# Designing a minibinder for a Neisseria DUF4440 protein

How does a small helical protein grip a surface that is both oily and charged? On this target, a DUF4440 domain-containing protein from Neisseria, the site mixes aromatic and aliphatic side chains with many acidic ones and an arginine. A binder has to cover the nonpolar patches without stranding charges away from water or a partner.

Target sequence: MKSALYTLLLSAVFIPLNVHAAPADDEALKQLATVFHNARATGNAKSFADAAYISPEYCTSTQSLEECRTSMAEYLALGWENPNDRWKKNFTVQRIEYGNKKNQAVIHTTTTSVNGQPLIVRWKAIKIDGKWLSDNLGVEVDDAP

Starting binder, 63 residues: MKAHKIFYAVKKKAPTADKETLEKMKKVVEEEKKNSDKKNLLDQDVYKAALKLIEETLEEKNQ

Predicted structure:
Amino acid sequence: MKSALYTLLLSAVFIPLNVHAAPADDEALKQLATVFHNARATGNAKSFADAAYISPEYCTSTQSLEECRTSMAEYLALGWENPNDRWKKNFTVQRIEYGNKKNQAVIHTTTTSVNGQPLIVRWKAIKIDGKWLSDNLGVEVDDAP
Amino acid sequence: MKAHKIFYAVKKKAPTADKETLEKMKKVVEEEKKNSDKKNLLDQDVYKAALKLIEETLEEKNQ
């Protein structure tokens, strides 16, 4: 009786694949967008760079991946020194658009600049080894209507 | 992509460049920024950083 109960509970814990296929990706992508939004809103360049996937084409031919990541943290720190280049902390994930490839997504968000301008921010994401990361080549910002 | 390479080049060359060369570098970065895609968030951050690095180096040479 107790052995069958433990076996059943153990099996239920380890077979959630059908339940988590879409909701787990949505949650991971919302969390990723939250990390990046908070990094920009607070000027934390390191947290942004640490969560980025950096494709080889983004780097120069002479940079290692880690040199390239360090360079990203450096220019973001310099570029974000002026608080007027940051965003307000509140933001909304409007929708997640999955690509034809299983490992690609675009996170559509809205936020506000510190000066009150409504913004649309589109974050490209890529899934590497089971983990969603920001694709460094695809962050676009538009003024919102 | 282009903007990131510009920052790397500025970072390497600015410490040993004279004032005339720094001013020329500044003009090049300003022109690239002017012609760039304003919607590309990372590129705009990179252009700002490159210009800031040049301007700080120029200020150091004026001390």

The binder meets the target mainly through its first helix, its third helix and the loop leading into the third. All structures here are computed models, and all outcomes are predictions rather than measurements. Each variant is compared with the parent sequence, meaning the best design so far, and its swaps carry forward only if it improves on that parent.

1. What does K48E do to a lysine in the binder's third helix that forms a salt bridge with target Asp85? The swap is expected to hurt. The variant cannot be placed reliably on the target, so its contacts are unknown, but turning an attractive charge pair into a repulsive one is a likely cause.

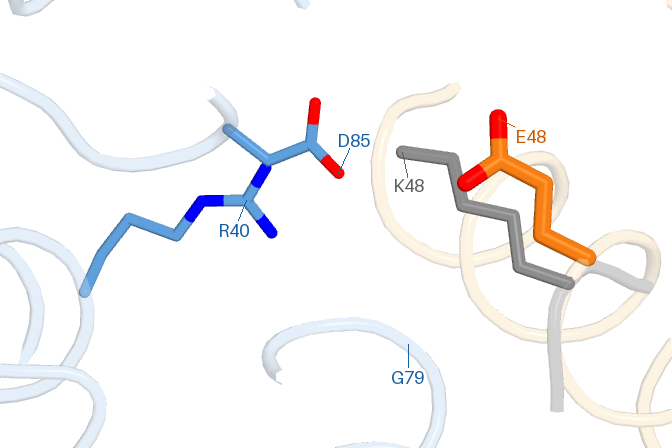
K48E, with the old side chain in gray, the new one in orange, and target Arg40, Gly79 and Asp85 in blue. Throughout, dashed lines are the polar contacts of just the one model drawn; a bond that most other predictions lack is treated as absent in the text.

2. Binder Ala49 rests against target Tyr75 and Leu78, so what happens when A49G removes its methyl group? Predicted binding is about the same, and the parent sequence stays. Glycine only grazes target Tyr75, Leu78 and Gly79, suggesting that the methyl brings little net benefit in this setting.

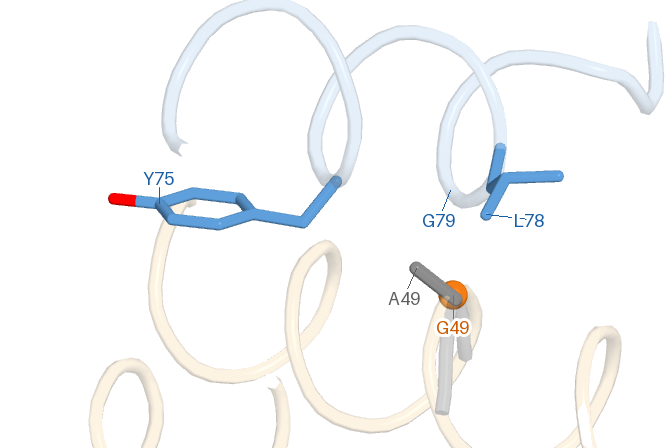
A49G beside target Tyr75, Leu78 and Gly79.

3. How does K5D fare, reversing a first-helix charge that only brushes target Cys59 and Thr60? It is expected to help, and it joins the parent sequence. Binder Asp5 settles against target Thr60, while binder Lys2 gains a hydrogen bond to the backbone of target Glu57. The benefit may come from how this end of the helix sits, more than from any single contact.

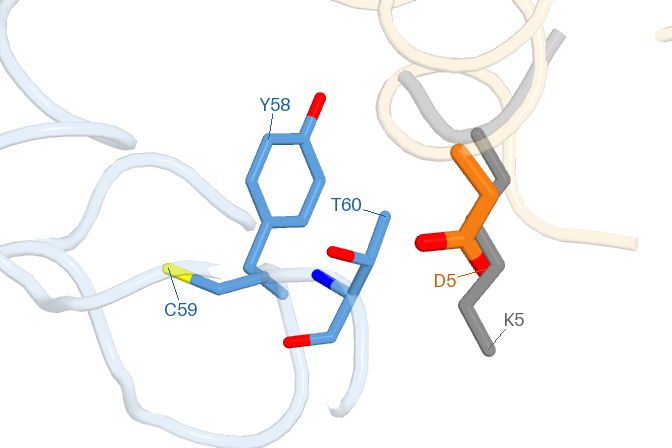
K5D beside target Tyr58, Cys59 and Thr60.

4. What about Q44R, at a third-helix glutamine with no lasting target contact? Little change is expected, and the swap is set aside. The arginine just reaches target Val141. Binder Asp45 gains packing against target Trp80 while binder Asp5 loses it against target Thr60, shifts that may be minor or cancel out.

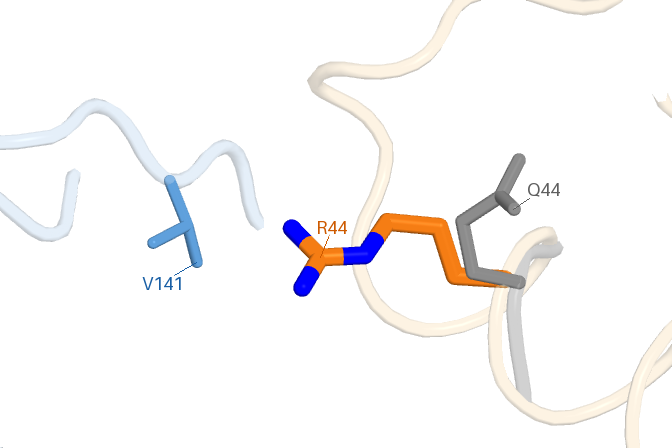
Q44R near target Val141.

5. What follows from K39L/N40S/K52D? In the binder's loop, Lys39 makes a backbone hydrogen bond with target Val141 and a salt bridge with Asp142, while binder Asn40 skims target Leu137 and Val139. Binder Lys52 lies against target Leu78 and pairs with Glu81. Together the swaps are expected to hurt badly, and no dependable arrangement emerges. Losing positive charges beside acidic partners could be responsible, but the effects cannot be separated.

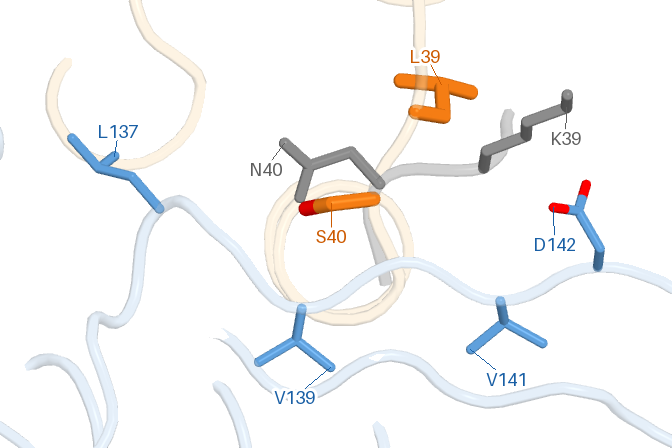
K39L and N40S laid onto the earlier design's pose, with target Leu137, Val139, Val141 and Asp142.

6. How does the binder respond to K39Q/L42K/D45E? This replaces the same loop lysine, the leucine touching target Phe48 and Asn136, and the aspartate that pairs with target Arg40, contacts Leu76 and hydrogen-bonds to Trp80. The combination is expected to hurt greatly. The model leaves its position uncertain; putting a charge where leucine packed and lengthening a well-connected acid are both plausible contributors, as is losing the lysine.

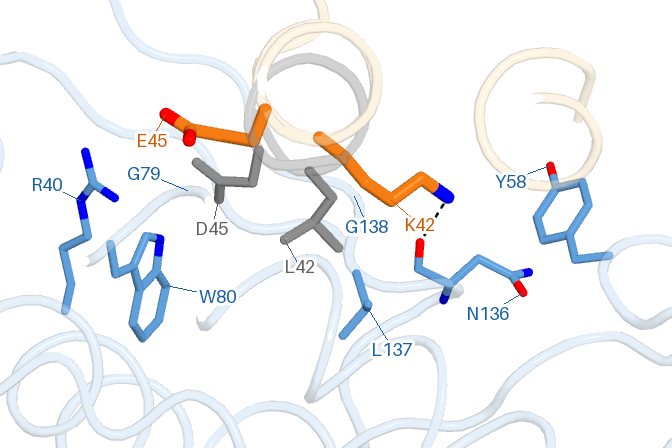
L42K and D45E among target Arg40, Tyr58, Trp80, Asn136 and their neighbors.

7. Does H4N matter, given that the binder's histidine leans on target Tyr58, Cys68 and Tyr75? The prediction hardly moves, so histidine stays. Asparagine touches target Tyr58 and hydrogen-bonds to its backbone, perhaps making up for the broader packing of the ring.

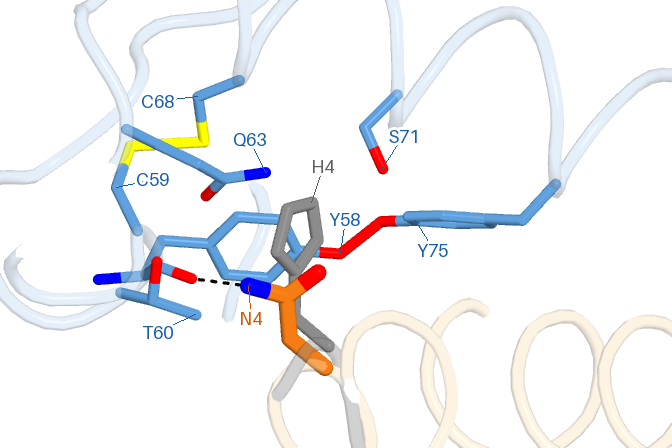
H4N with nearby target residues including Tyr58, Cys68 and Tyr75.

8. What if K52Y puts an aromatic ring in place of the binder lysine that touches target Leu78 and forms a salt bridge with Glu81? This is expected to hurt. Tyrosine keeps the leucine contact but not the bridge. Elsewhere, binder Tyr8 leaves target Gln63, and binder Lys48 approaches the like-charged target Arg40. Fitting the bulky ring may therefore unsettle the wider interface.

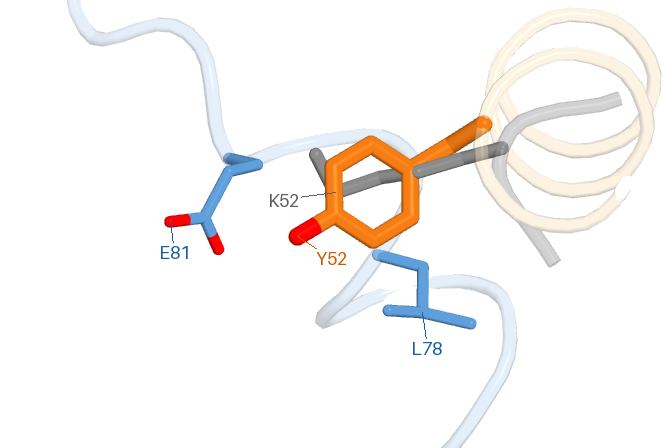
K52Y beside target Leu78 and Glu81.

9. Binder Leu41 nestles among target Arg40, Trp87, Val139 and Val141, with a backbone hydrogen bond to Val139, so what does L41I change? The expected effect is neutral, and leucine remains. Isoleucine loses the tryptophan contact and the hydrogen bond but keeps the other packing. Similar hydrophobic bulk appears to be enough.

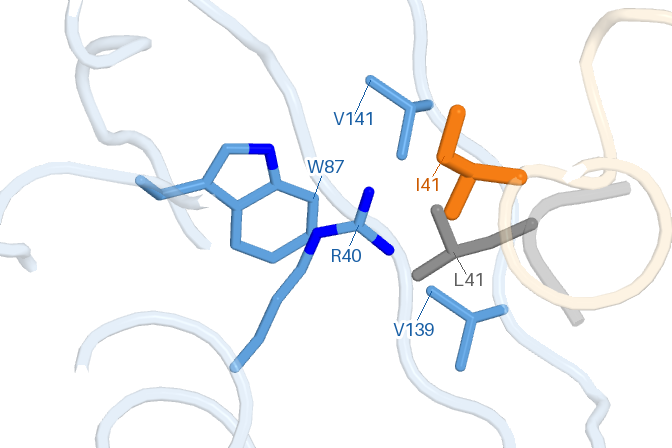
L41I among target Arg40, Trp87, Val139 and Val141.

10. What comes of L42Q/Q44R/E56N? Binder Leu42 touches target Phe48 and Asn136, binder Gln44 has no regular partner, and binder Glu56 sits near the like-charged target Glu81. The set is expected to help, and all three swaps enter the parent sequence. The new glutamine hydrogen-bonds to target Tyr58 and Asn136, the arginine lies against target Val141, and the asparagine removes a likely repulsion. Binder Asn40 also gains a hydrogen bond to the backbone of target Leu137, and binder Leu41 reaches target Trp123, though some other contacts lapse. Q44R alone is neutral in variant 4, and no individual swap can claim this gain.

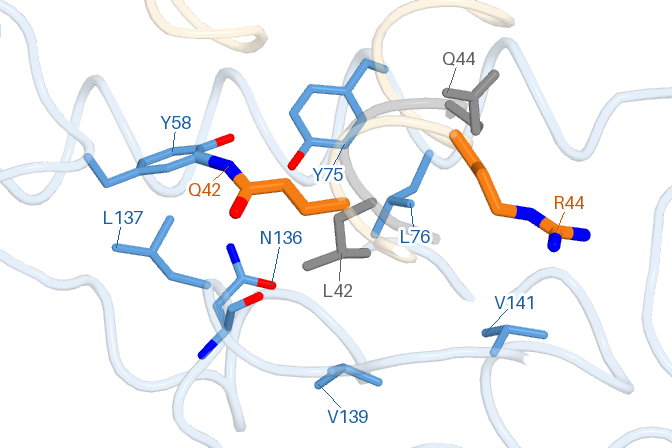
L42Q and Q44R with target residues including Tyr58, Asn136 and Val141.

11. What does K39V do to the binder's loop, where lysine pairs with target Asp142 and bonds through its backbone to Val141? Valine is expected to hurt. It preserves the backbone bond and touches target Glu140, but the salt bridge disappears and binder Leu41 loses contact with target Arg40. The lysine's charge probably matters along this acidic strand, which also fits variants 5 and 6.

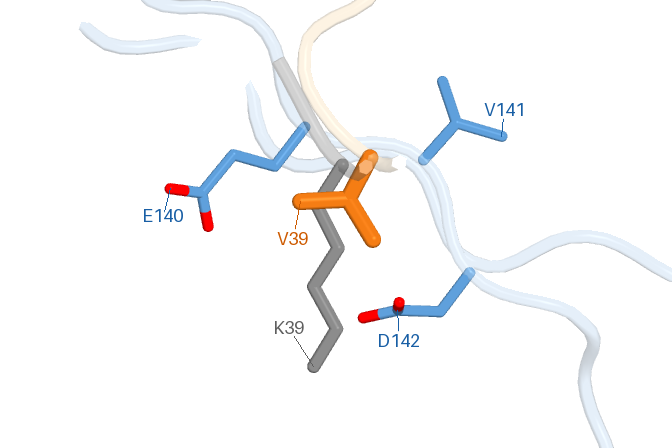
K39V beside target Glu140, Val141 and Asp142.

12. How does Y8F/L41A/A49I turn out? The binder's tyrosine meets target Gln63, its leucine sits among target Arg40, Trp87, Trp123, Val139 and Val141, and its alanine faces target Tyr75 and Leu78. The trio is expected to hurt severely, with no trustworthy model of the complex. A cavity at binder position 41 or crowding at 49 could explain it, although the missing hydroxyl at 8 cannot be excluded.

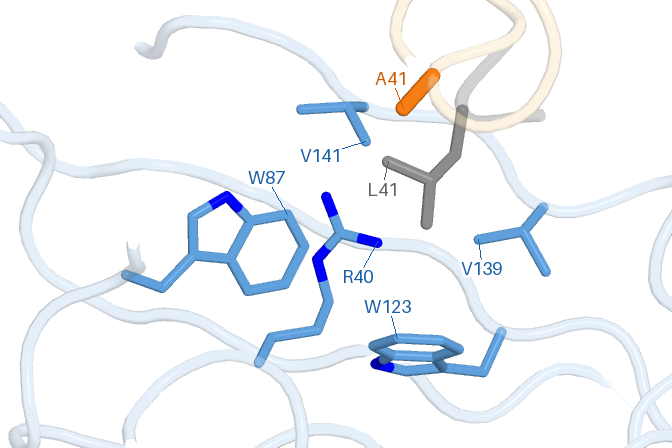
L41A laid onto the earlier design's pose, with target Arg40, Trp87, Trp123, Val139 and Val141.

13. What about L41E alone, where the binder's leucine touches target Arg40 as well as those tryptophans and valines? It is expected to hurt by a wide margin, and its contacts cannot be assigned with confidence. Burying a carboxylate in this mostly nonpolar pocket probably costs more than the arginine could repay.

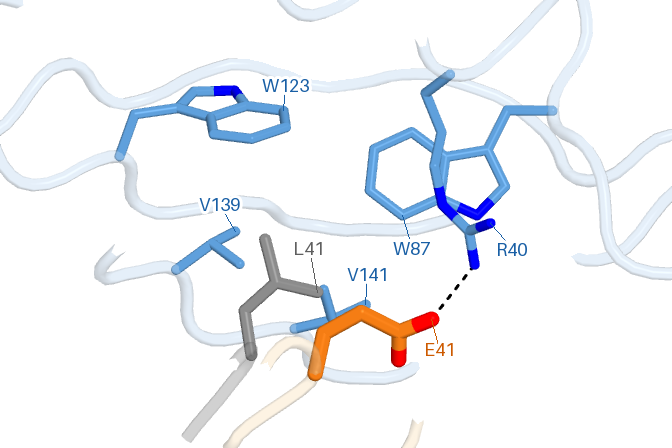
L41E among target Arg40, Trp87, Trp123, Val139 and Val141.

14. How does K52V compare with the binder lysine that contacts target Leu78 and pairs with Glu81? No clear difference is predicted, so lysine is retained. Valine holds the leucine contact without the salt bridge. The bridge thus seems dispensable in this parent, hinting that tyrosine's trouble in variant 8 involves size or shape.

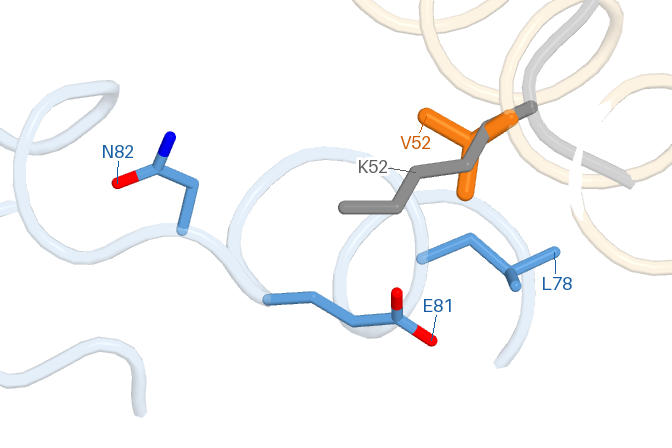
K52V beside target Leu78, Glu81 and Asn82.

15. What happens when L53F enlarges a binder side chain that scarcely reaches target Leu78? It is expected neither to help nor to hurt, and is not kept. Phenylalanine makes fuller contact with that leucine, but extra packing here apparently adds little.

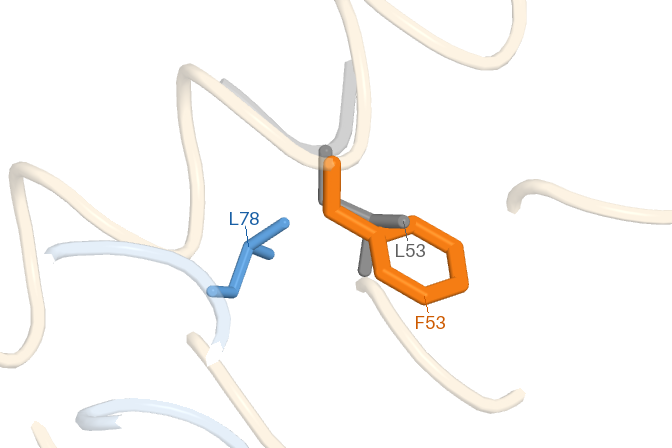
L53F beside target Leu78.

16. What does A49G do in the current parent sequence, where the binder's alanine still rests on target Tyr75 and Leu78? This time it is expected to help a great deal, and it is adopted. Glycine again only grazes target Tyr75, Leu78 and Gly79, but binder Phe7, Lys11 and Lys52 gain packing against target Ser71, Glu74 and Glu81, respectively. Removing the methyl may let the helices settle closer. The contrast with variant 2 suggests a dependence on the swaps adopted since, though the contacts do not reveal which.

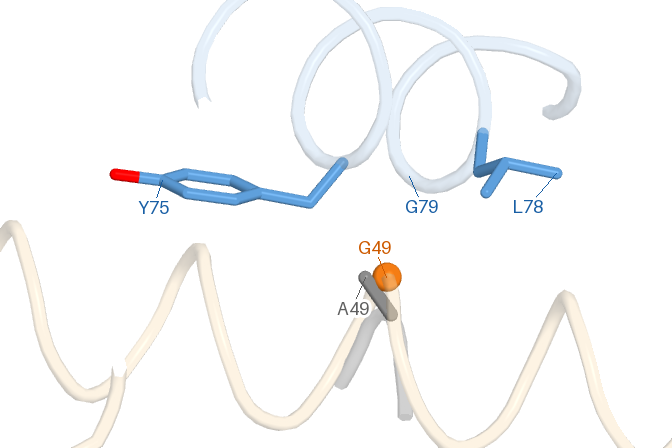
A49G with target Tyr75, Leu78 and Gly79.

The best design overall is variant 16, carrying K5D/L42Q/Q44R/A49G/E56N. It is predicted to bind far better than the starting binder, and its interface is modeled with confidence.

Final sequence: MKAHDIFYAVKKKAPTADKETLEKMKKVVEEEKKNSDKKNLQDRDVYKGALKLIENTLEEKNQ

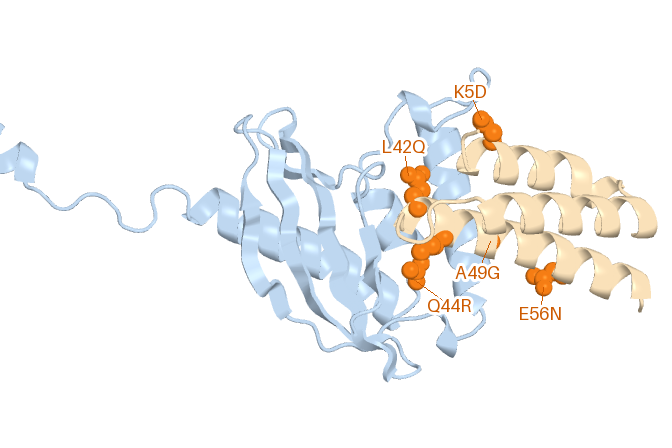
The whole final complex, with the target in pale blue, the binder in pale orange, and side chains that differ from the start as orange spheres.

So what does this target want? The predictions favor a hydrophobic anchor, leucine or isoleucine, at binder position 41, facing the target's tryptophan and valine pocket. They also favor lysines at binder positions 39 and 48, opposite target Asp142 and Asp85. Binder Asp45 pairs with target Arg40, and binder Phe7 and Val46 cover target Tyr75, although none of these is tested alone.

Around that core, the predictions favor aspartate at binder position 5 and, as a group, glutamine at 42, arginine at 44 and asparagine at 56. With those in place, glycine is preferred at 49. Binder positions 4, 52 and 53 tolerate asparagine, valine and phenylalanine, respectively, without gain. The changes to avoid are an acid at 41 or 48, loss of the lysine at 39, and a bulky tyrosine at 52.